Biochemist: The target is the type I-E CRISPR-associated protein Cse2/CasB.

Target sequence: MTQLDAPEQTASPEEERGIGFALVNEVRGLLNAERRGDLAELRRLDPDQPQAPAFFRILARVAPEAGVESMRRYAHYLRILALNPDALSNDRLGAVMAAAGLSESRVQRMLTARGESLHDQLRLIARRLANAGNVPWSGFRDLLLTTDEDKVERKRMMIARDYWRALDRQQSQS

Starting minibinder: HHHHHLTPAEREELEDEEDDIKDELQGAMLRLASAAFRGDEEEAERLIERQRELREALRLVRERRAQ

Here is the predicted structure of the unmutated complex.
């Protein structure tokens, strides 16, 4: 019963980043190839039961060794990336949330959420950003794919700083 | 001997700097693919030069981290 651990469950930060970028490329590739049905499958993924052919075709190319927990994280990420692939950007998530007008309480809820609550909050925010036309892929990658808890907390702090700094500048400029 | 090893704070700062450079490089790669698809040669040339700059910055950060 113990087996713990399956080694692939401890992907290095470099591997996590490489897989994250490969997933972005896969979604952009579907957009460029006009695979609208595949994109719709990804948008509707249930990460607990991701029985979509488009998902498994991507994993076979990007992360063929992924275990179940990694596959759940990738499904959560792909579901967000597929919302509006044309709007994917490398902008900073905190600044983008401020520019999109997300309230302080909404952002605070996201930044304090963990586990399943985090996934719910991120999807809500991603829908708002997709509708606003700017989905910053690196911030969602950082919050969904980073397994090192100290590192993800640093990422949260930087997102918070970016959000409140940008919010302060908006108030000063008006 | 190892007196010049990075402190924990320095290690974190360099790791974050490297992450930022990698994100910028990945963003430039995506934009280059888009510019090439559209035939926007001027933007493609700017992005190629930007990638060269980012690859050099990445090399320098990695050298500092290897100390």

Structural biologist: All structures and binding outcomes here are predictions, untested by experiment.

Biochemist: What does D20E+Q26E do to the binder?

Structural biologist: It ranks better and becomes the working design. Both positions lie in the binder's first helix. Gln26 rests against the target's Phe21 and Trp137; Glu26 keeps those contacts and adds salt bridges to target Arg17 and Arg141. Position 20 only grazes target Arg92 either way. The new charge pairs probably explain the gain, though the substitutions come together.

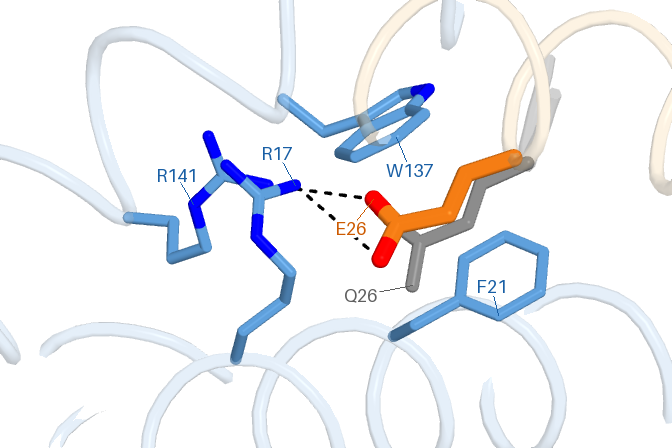
Q26E beside target Arg17, Phe21, Trp137 and Arg141, with the old side chain gray, the new one orange and target residues blue. Only one of the repeated predictions is pictured each time, with dashes for its possible hydrogen bonds; the discussion ignores those that don't recur across predictions.

Biochemist: How about D16W+R31H, in the same helix?

Structural biologist: Predicted affinity falls. Trp16 lies against target Arg154, Lys155 and Met158, but gives up Asp16's salt bridge to Arg154. His31 loses Arg31's hydrogen bond to target Asn90, and binder Asp19 loses its bridge to target Lys151. Extra packing apparently fails to repay the lost polar contacts.

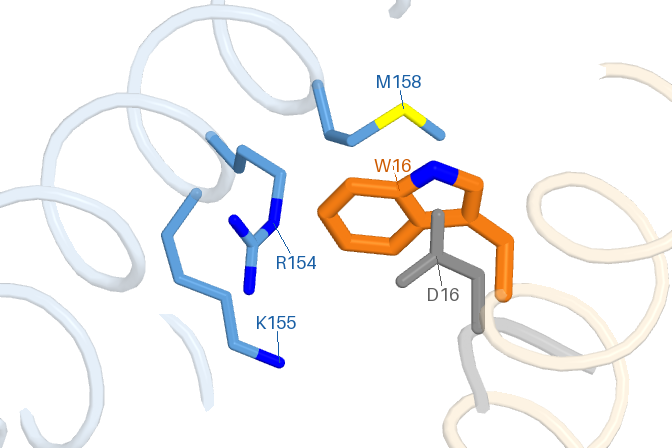
D16W beside target Arg154, Lys155 and Met158.

Biochemist: What happens with E18R+E24R?

Structural biologist: This mutant ranks far worse, and the model cannot place it reliably. Glu18 sits near the target's like-charged Glu14, and Glu24 just brushes target Asn90, so neither has a strong contact to lose. Two added arginines may simply be unwelcome on such a positive surface.

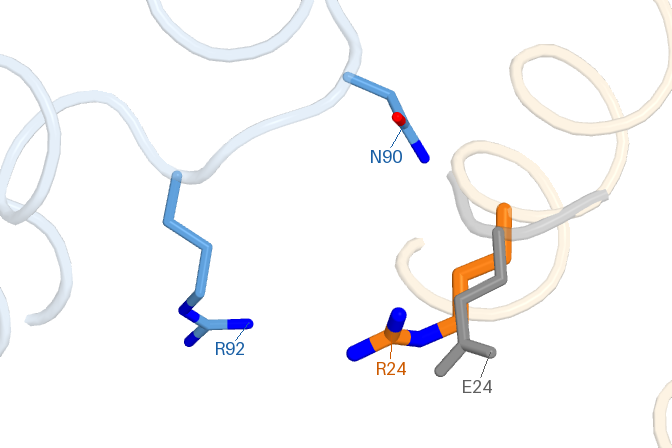
E24R overlaid on the earlier pose, near target Asn90 and Arg92.

Biochemist: And F37Y, farther along the helix?

Structural biologist: The ranking is essentially unchanged, so the working design keeps Phe37. Neither ring makes lasting contact with the target, which presumably leaves the added hydroxyl little to do.

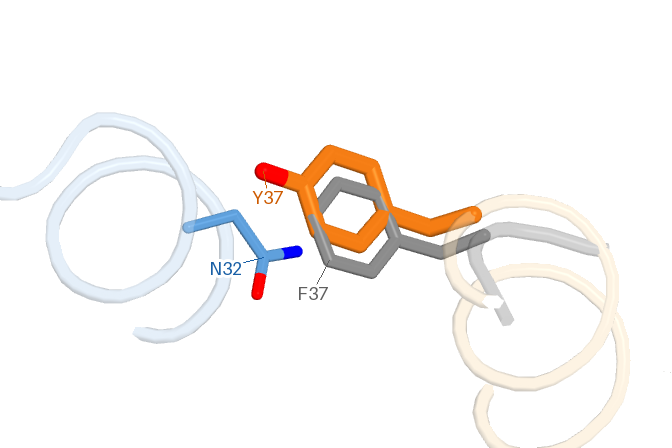
F37Y with target Asn32.

Biochemist: What comes of E15A+D16E+E20L?

Structural biologist: By the model, it is far less likely to bind, and no dependable pose emerges. Alanine cannot reproduce Glu15's salt bridges to target Lys151 and Arg154. Glu16 lengthens another partner of Arg154, and Leu20 removes an acid near target Arg92. Lost charge is a plausible cause, but the effects cannot be separated.

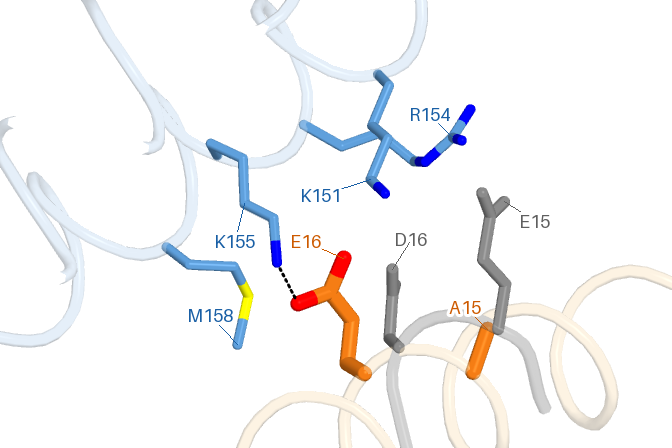
E15A and D16E with target Lys151, Arg154, Lys155 and Met158.

Biochemist: What about D16G alone?

Structural biologist: Predicted affinity falls steeply, leaving the binder's placement uncertain. Glycine removes the carboxylate that pairs with target Arg154, and its flexibility tends to destabilize helices. Both could contribute.

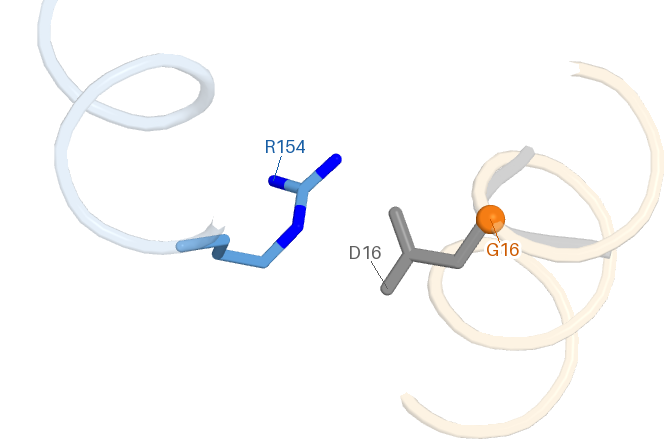
D16G overlaid on the earlier pose, beside target Arg154.

Biochemist: How does K22L fare?

Structural biologist: Predicted affinity rises, and Leu22 joins the working design. Lys22, midway along the first helix, forms a salt bridge with target Glu14 but also holds its positive charge close to target Arg17. Leucine still lies against Arg17 without that repulsion, a relief that seems to outweigh the lost bridge. Binder Glu20 also picks up a bridge to target Arg92.

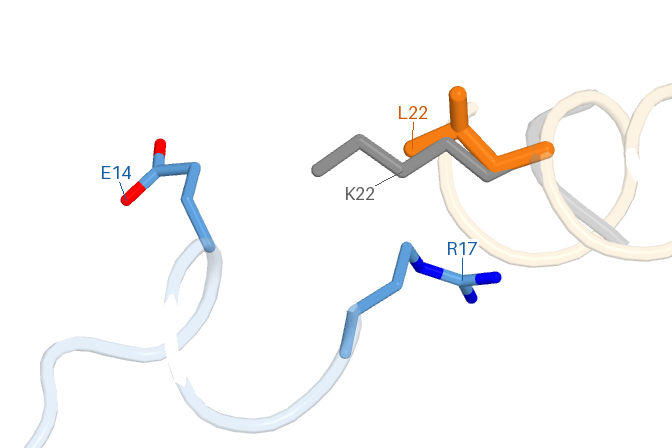
K22L with target Glu14 and Arg17.

Biochemist: What does E12I+E26D+L30F give?

Structural biologist: It ranks about level and is not carried forward. Leu30 contacts target Arg28, whereas Phe30 also reaches the target's Phe21, Val24, Leu88, Ser89 and Trp137. Asp26 preserves the bridges to target Arg17 and Arg141, while Ile12 touches target Arg154 without Glu12's charge pairing. Gains and losses may cancel.

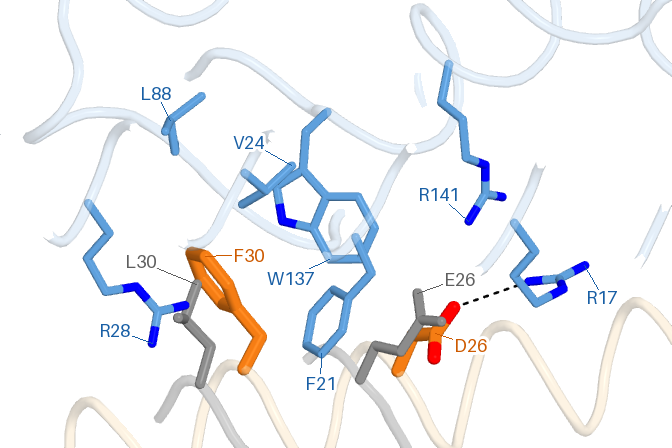
L30F and E26D among target Arg17, Phe21, Val24, Arg28, Leu88, Trp137 and Arg141.

Biochemist: And E15W+L22Y+G27L?

Structural biologist: That ranks far worse, with no trustworthy arrangement of the complex. Tryptophan removes Glu15's charge beside target Lys151 and Arg154, and tyrosine adds bulk beside target Arg17. Gly27 skims target Asn90 and Trp137, where leucine may not fit. Any of these could be responsible.

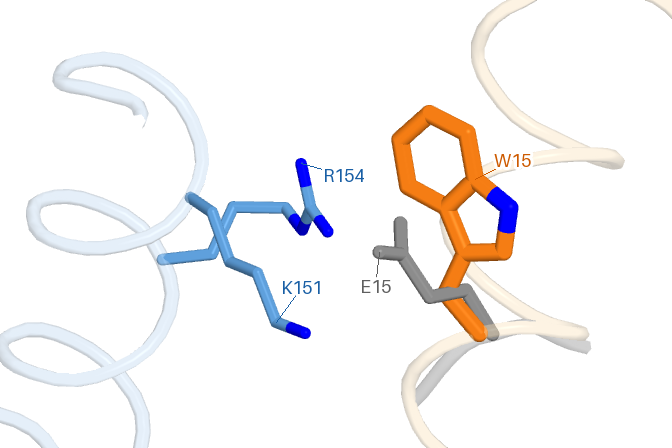
E15W overlaid on the earlier pose, beside target Lys151 and Arg154.

Biochemist: Where does E26L+L30A land?

Structural biologist: It ranks far below the working design, and the model finds no convincing pose. Leucine cannot make Glu26's bridges to target Arg17 and Arg141, and alanine shortens the side chain that meets target Arg28. Together they probably weaken neighboring anchors.

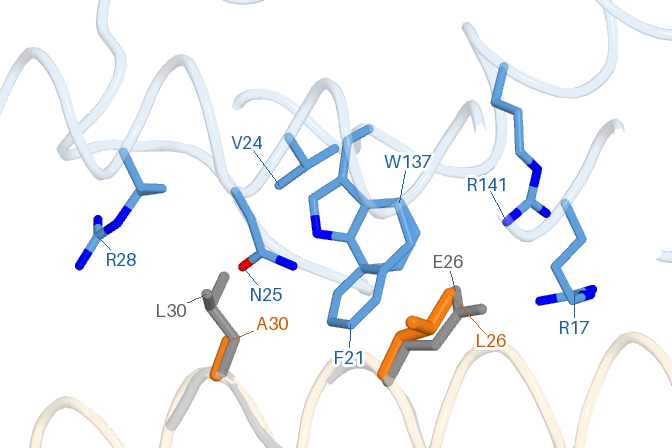
E26L and L30A overlaid on the earlier pose, near target Arg17, Phe21, Arg28, Trp137 and Arg141.

Biochemist: What about L22E+E24A+E26Q?

Structural biologist: The model rates this mutant less likely to bind. Glu22 gains a salt bridge to target Arg17, and position 24 stays marginal beside target Asn90. Gln26 lies against target Phe21 and Trp137 but loses the bridges to Arg17 and Arg141. This suggests that an acid at 22 cannot stand in for one at 26.

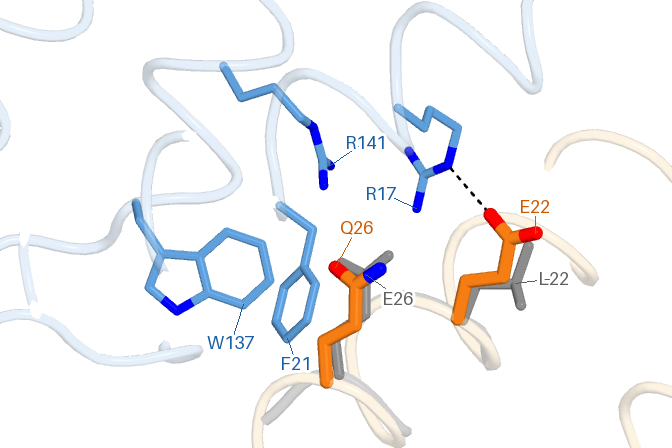
E26Q and L22E with target Arg17, Phe21, Trp137 and Arg141.

Biochemist: How does E15D compare?

Structural biologist: It ranks worse. Glu15 bridges target Lys151 and Arg154, while Asp15 holds no consistent contact. The charge is the same but the side chain is one methylene shorter, so reach appears to matter here.

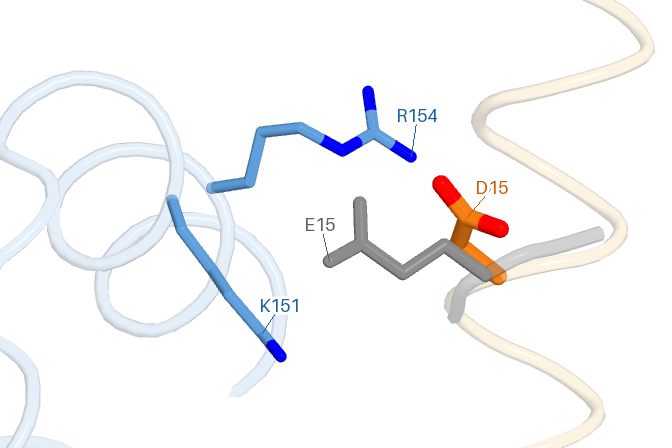
E15D with target Lys151 and Arg154.

Biochemist: What follows from E12L+M29W?

Structural biologist: A large fall in predicted affinity, with no reliable placement. Leu12 cannot form Glu12's bridge to target Arg154, and tryptophan replaces a flexible methionine against target Phe21. Since isoleucine at 12 is tolerated in another combination, crowding at 29 is a reasonable suspect, though it is not isolated.

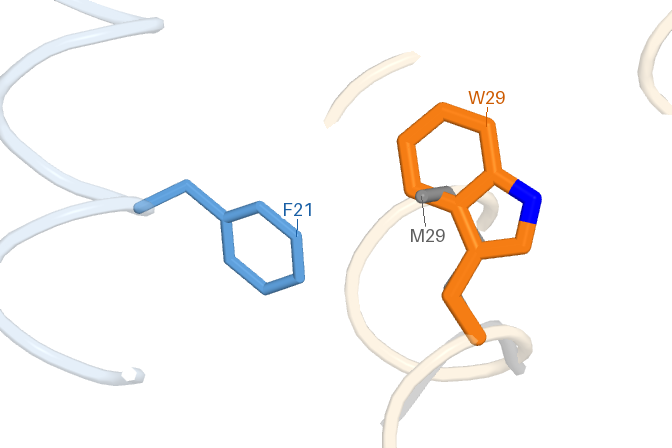
M29W overlaid on the earlier pose, beside target Phe21.

Biochemist: And D23I+E26Q+L30A?

Structural biologist: It ranks far worse, and its pose is unresolved. Binder Asp23 and Glu26 both pair with target Arg17 and Arg141, so this mutant removes both acids while trimming the side chain beside target Arg28. Too little may remain to hold the middle of the helix in place.

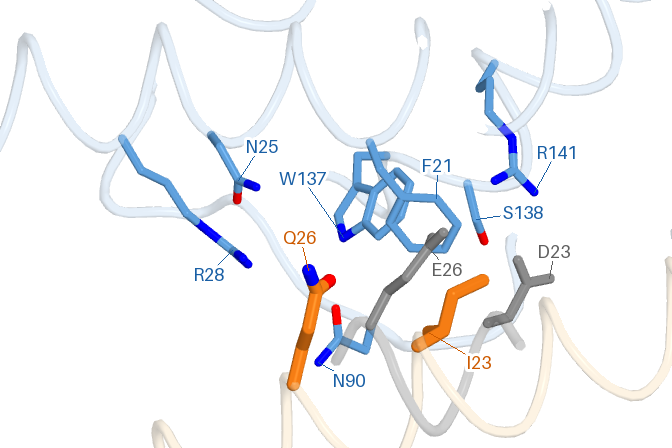
D23I and E26Q with target Phe21, Asn25, Arg28, Asn90, Trp137, Ser138 and Arg141.

Biochemist: What does the model make of E12R+E26Q+G27A?

Structural biologist: It predicts that binding is far less likely. The binder adopts a different pose, with Gln26 against target Phe56 and Arg57 and neither Arg12 nor Ala27 steadily engaged. In the old pose, Arg12 would face target Arg154 and Gln26 would lack the glutamate's bridges, which may explain the move.

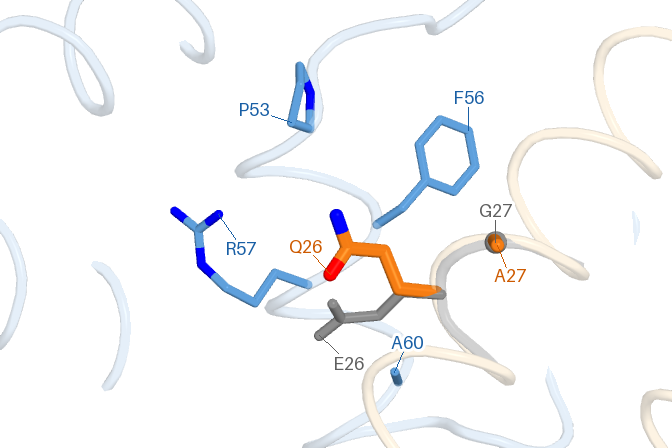
E26Q and G27A, with the earlier binder overlaid on the mutant's pose, near target Pro53, Phe56, Arg57 and Ala60.

Biochemist: How about E12Q+E24Y?

Structural biologist: Predicted affinity falls sharply. Gln12 still touches target Arg154 but loses the salt bridge, and binder Glu15 stops packing against target Lys151. Tyr24 only brushes target Asn90 and Arg92. These modest changes do not fully explain so large a drop.

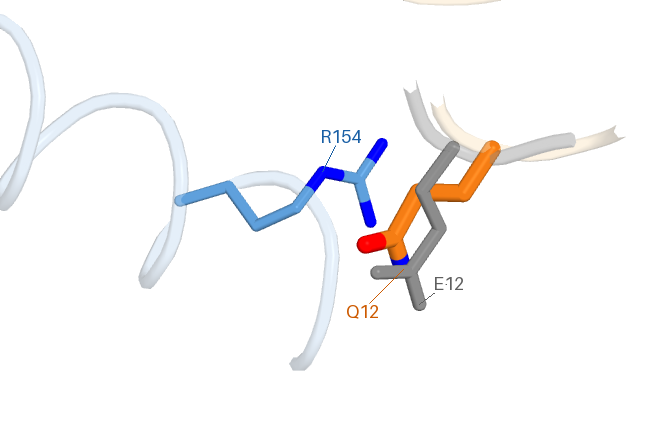
E12Q beside target Arg154.

Biochemist: What happens with L30F+R31K+F37Y?

Structural biologist: It ranks better and becomes the working design. Where Leu30 meets only target Arg28, Phe30 spreads across the target's Phe21, Val24, Arg28 and Trp137, with a backbone hydrogen bond to Arg28. Lys31 and Tyr37 come into glancing contact with target Asn90 and Asn32, respectively. New hydrogen bonds also link binder Glu26 to Trp137 and binder Ser34 to Arg28. A larger side chain covering this hydrophobic patch is the likeliest explanation, especially as F37Y alone changes little, but L30F is not isolated here.

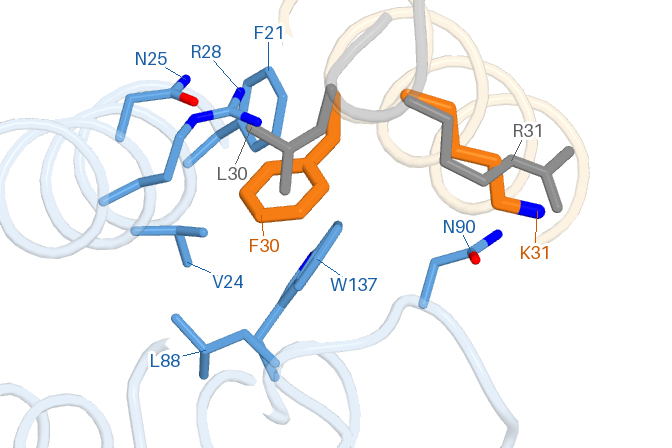
L30F and R31K among target Phe21, Val24, Asn25, Arg28, Leu88, Asn90 and Trp137.

Biochemist: How does E15S+D23E fare?

Structural biologist: It ranks worse, so the working design keeps Glu15 and Asp23. Glu15 forms salt bridges with target Lys151 and Arg154, and Asp23 with target Arg17 and Arg141. The mutant sits differently on the target, and neither Ser15 nor Glu23 makes lasting contact. Serine lacks both charge and reach, and a longer acid at 23 may fit poorly near the target's like-charged Asp142, but the two effects cannot be told apart.

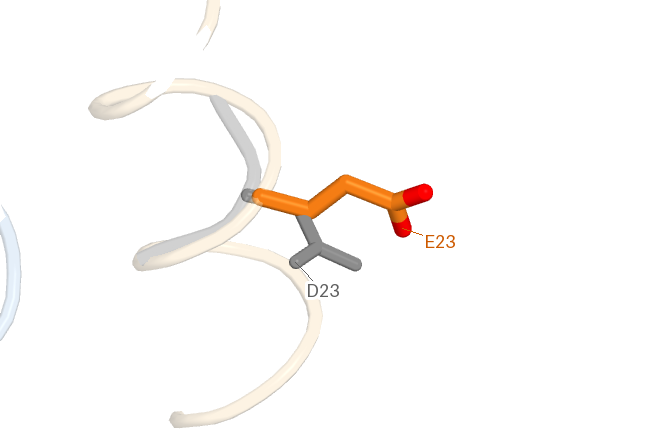
D23E, with the earlier binder overlaid on the mutant's pose and no target residue near enough to be drawn.

Biochemist: Which design is best overall?

Structural biologist: The working design, which carries D20E+K22L+Q26E+L30F+R31K+F37Y. It ranks far better than the start, and its interface is predicted with confidence.

Final sequence: HHHHHLTPAEREELEDEEDEILDELEGAMFKLASAAYRGDEEEAERLIERQRELREALRLVRERRAQ

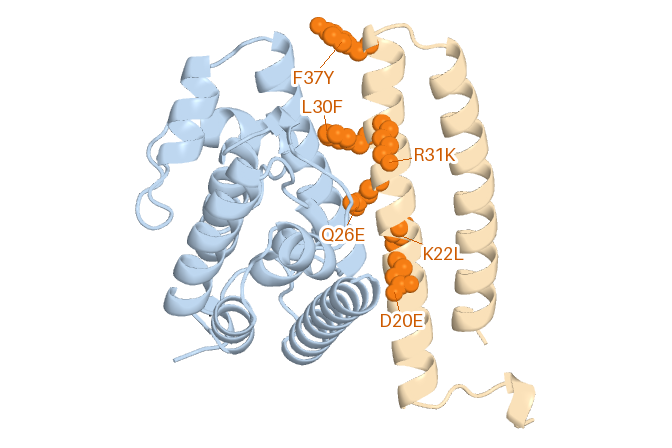
The final complex, with the target pale blue, the binder pale orange and side chains that differ from the start as orange spheres.

Biochemist: So what does this target want from a binder?

Structural biologist: The predictions favor an acidic helix laid along the target's arginines and lysines. Binder Glu12, Glu15, Asp16 and Asp19 serve the target's cluster of Lys151, Arg154 and Lys155, with glutamate's length preferred at 15. Binder Asp23 and Glu26 pair with target Arg17 and Arg141, and Arg62, on the binder's second helix, pairs with target Glu14.

They also favor nonpolar side chains beside those acids: leucine at 22 against target Arg17, methionine at 29 against target Phe21, and phenylalanine at 30 on the patch around target Val24 and Trp137. They generally disfavor removing the bridging acids, adding positive charge, or putting glycine at 16. On the weaker evidence of combined substitutions, they also discourage a longer acid at 23 and extra bulk at 27 or 29.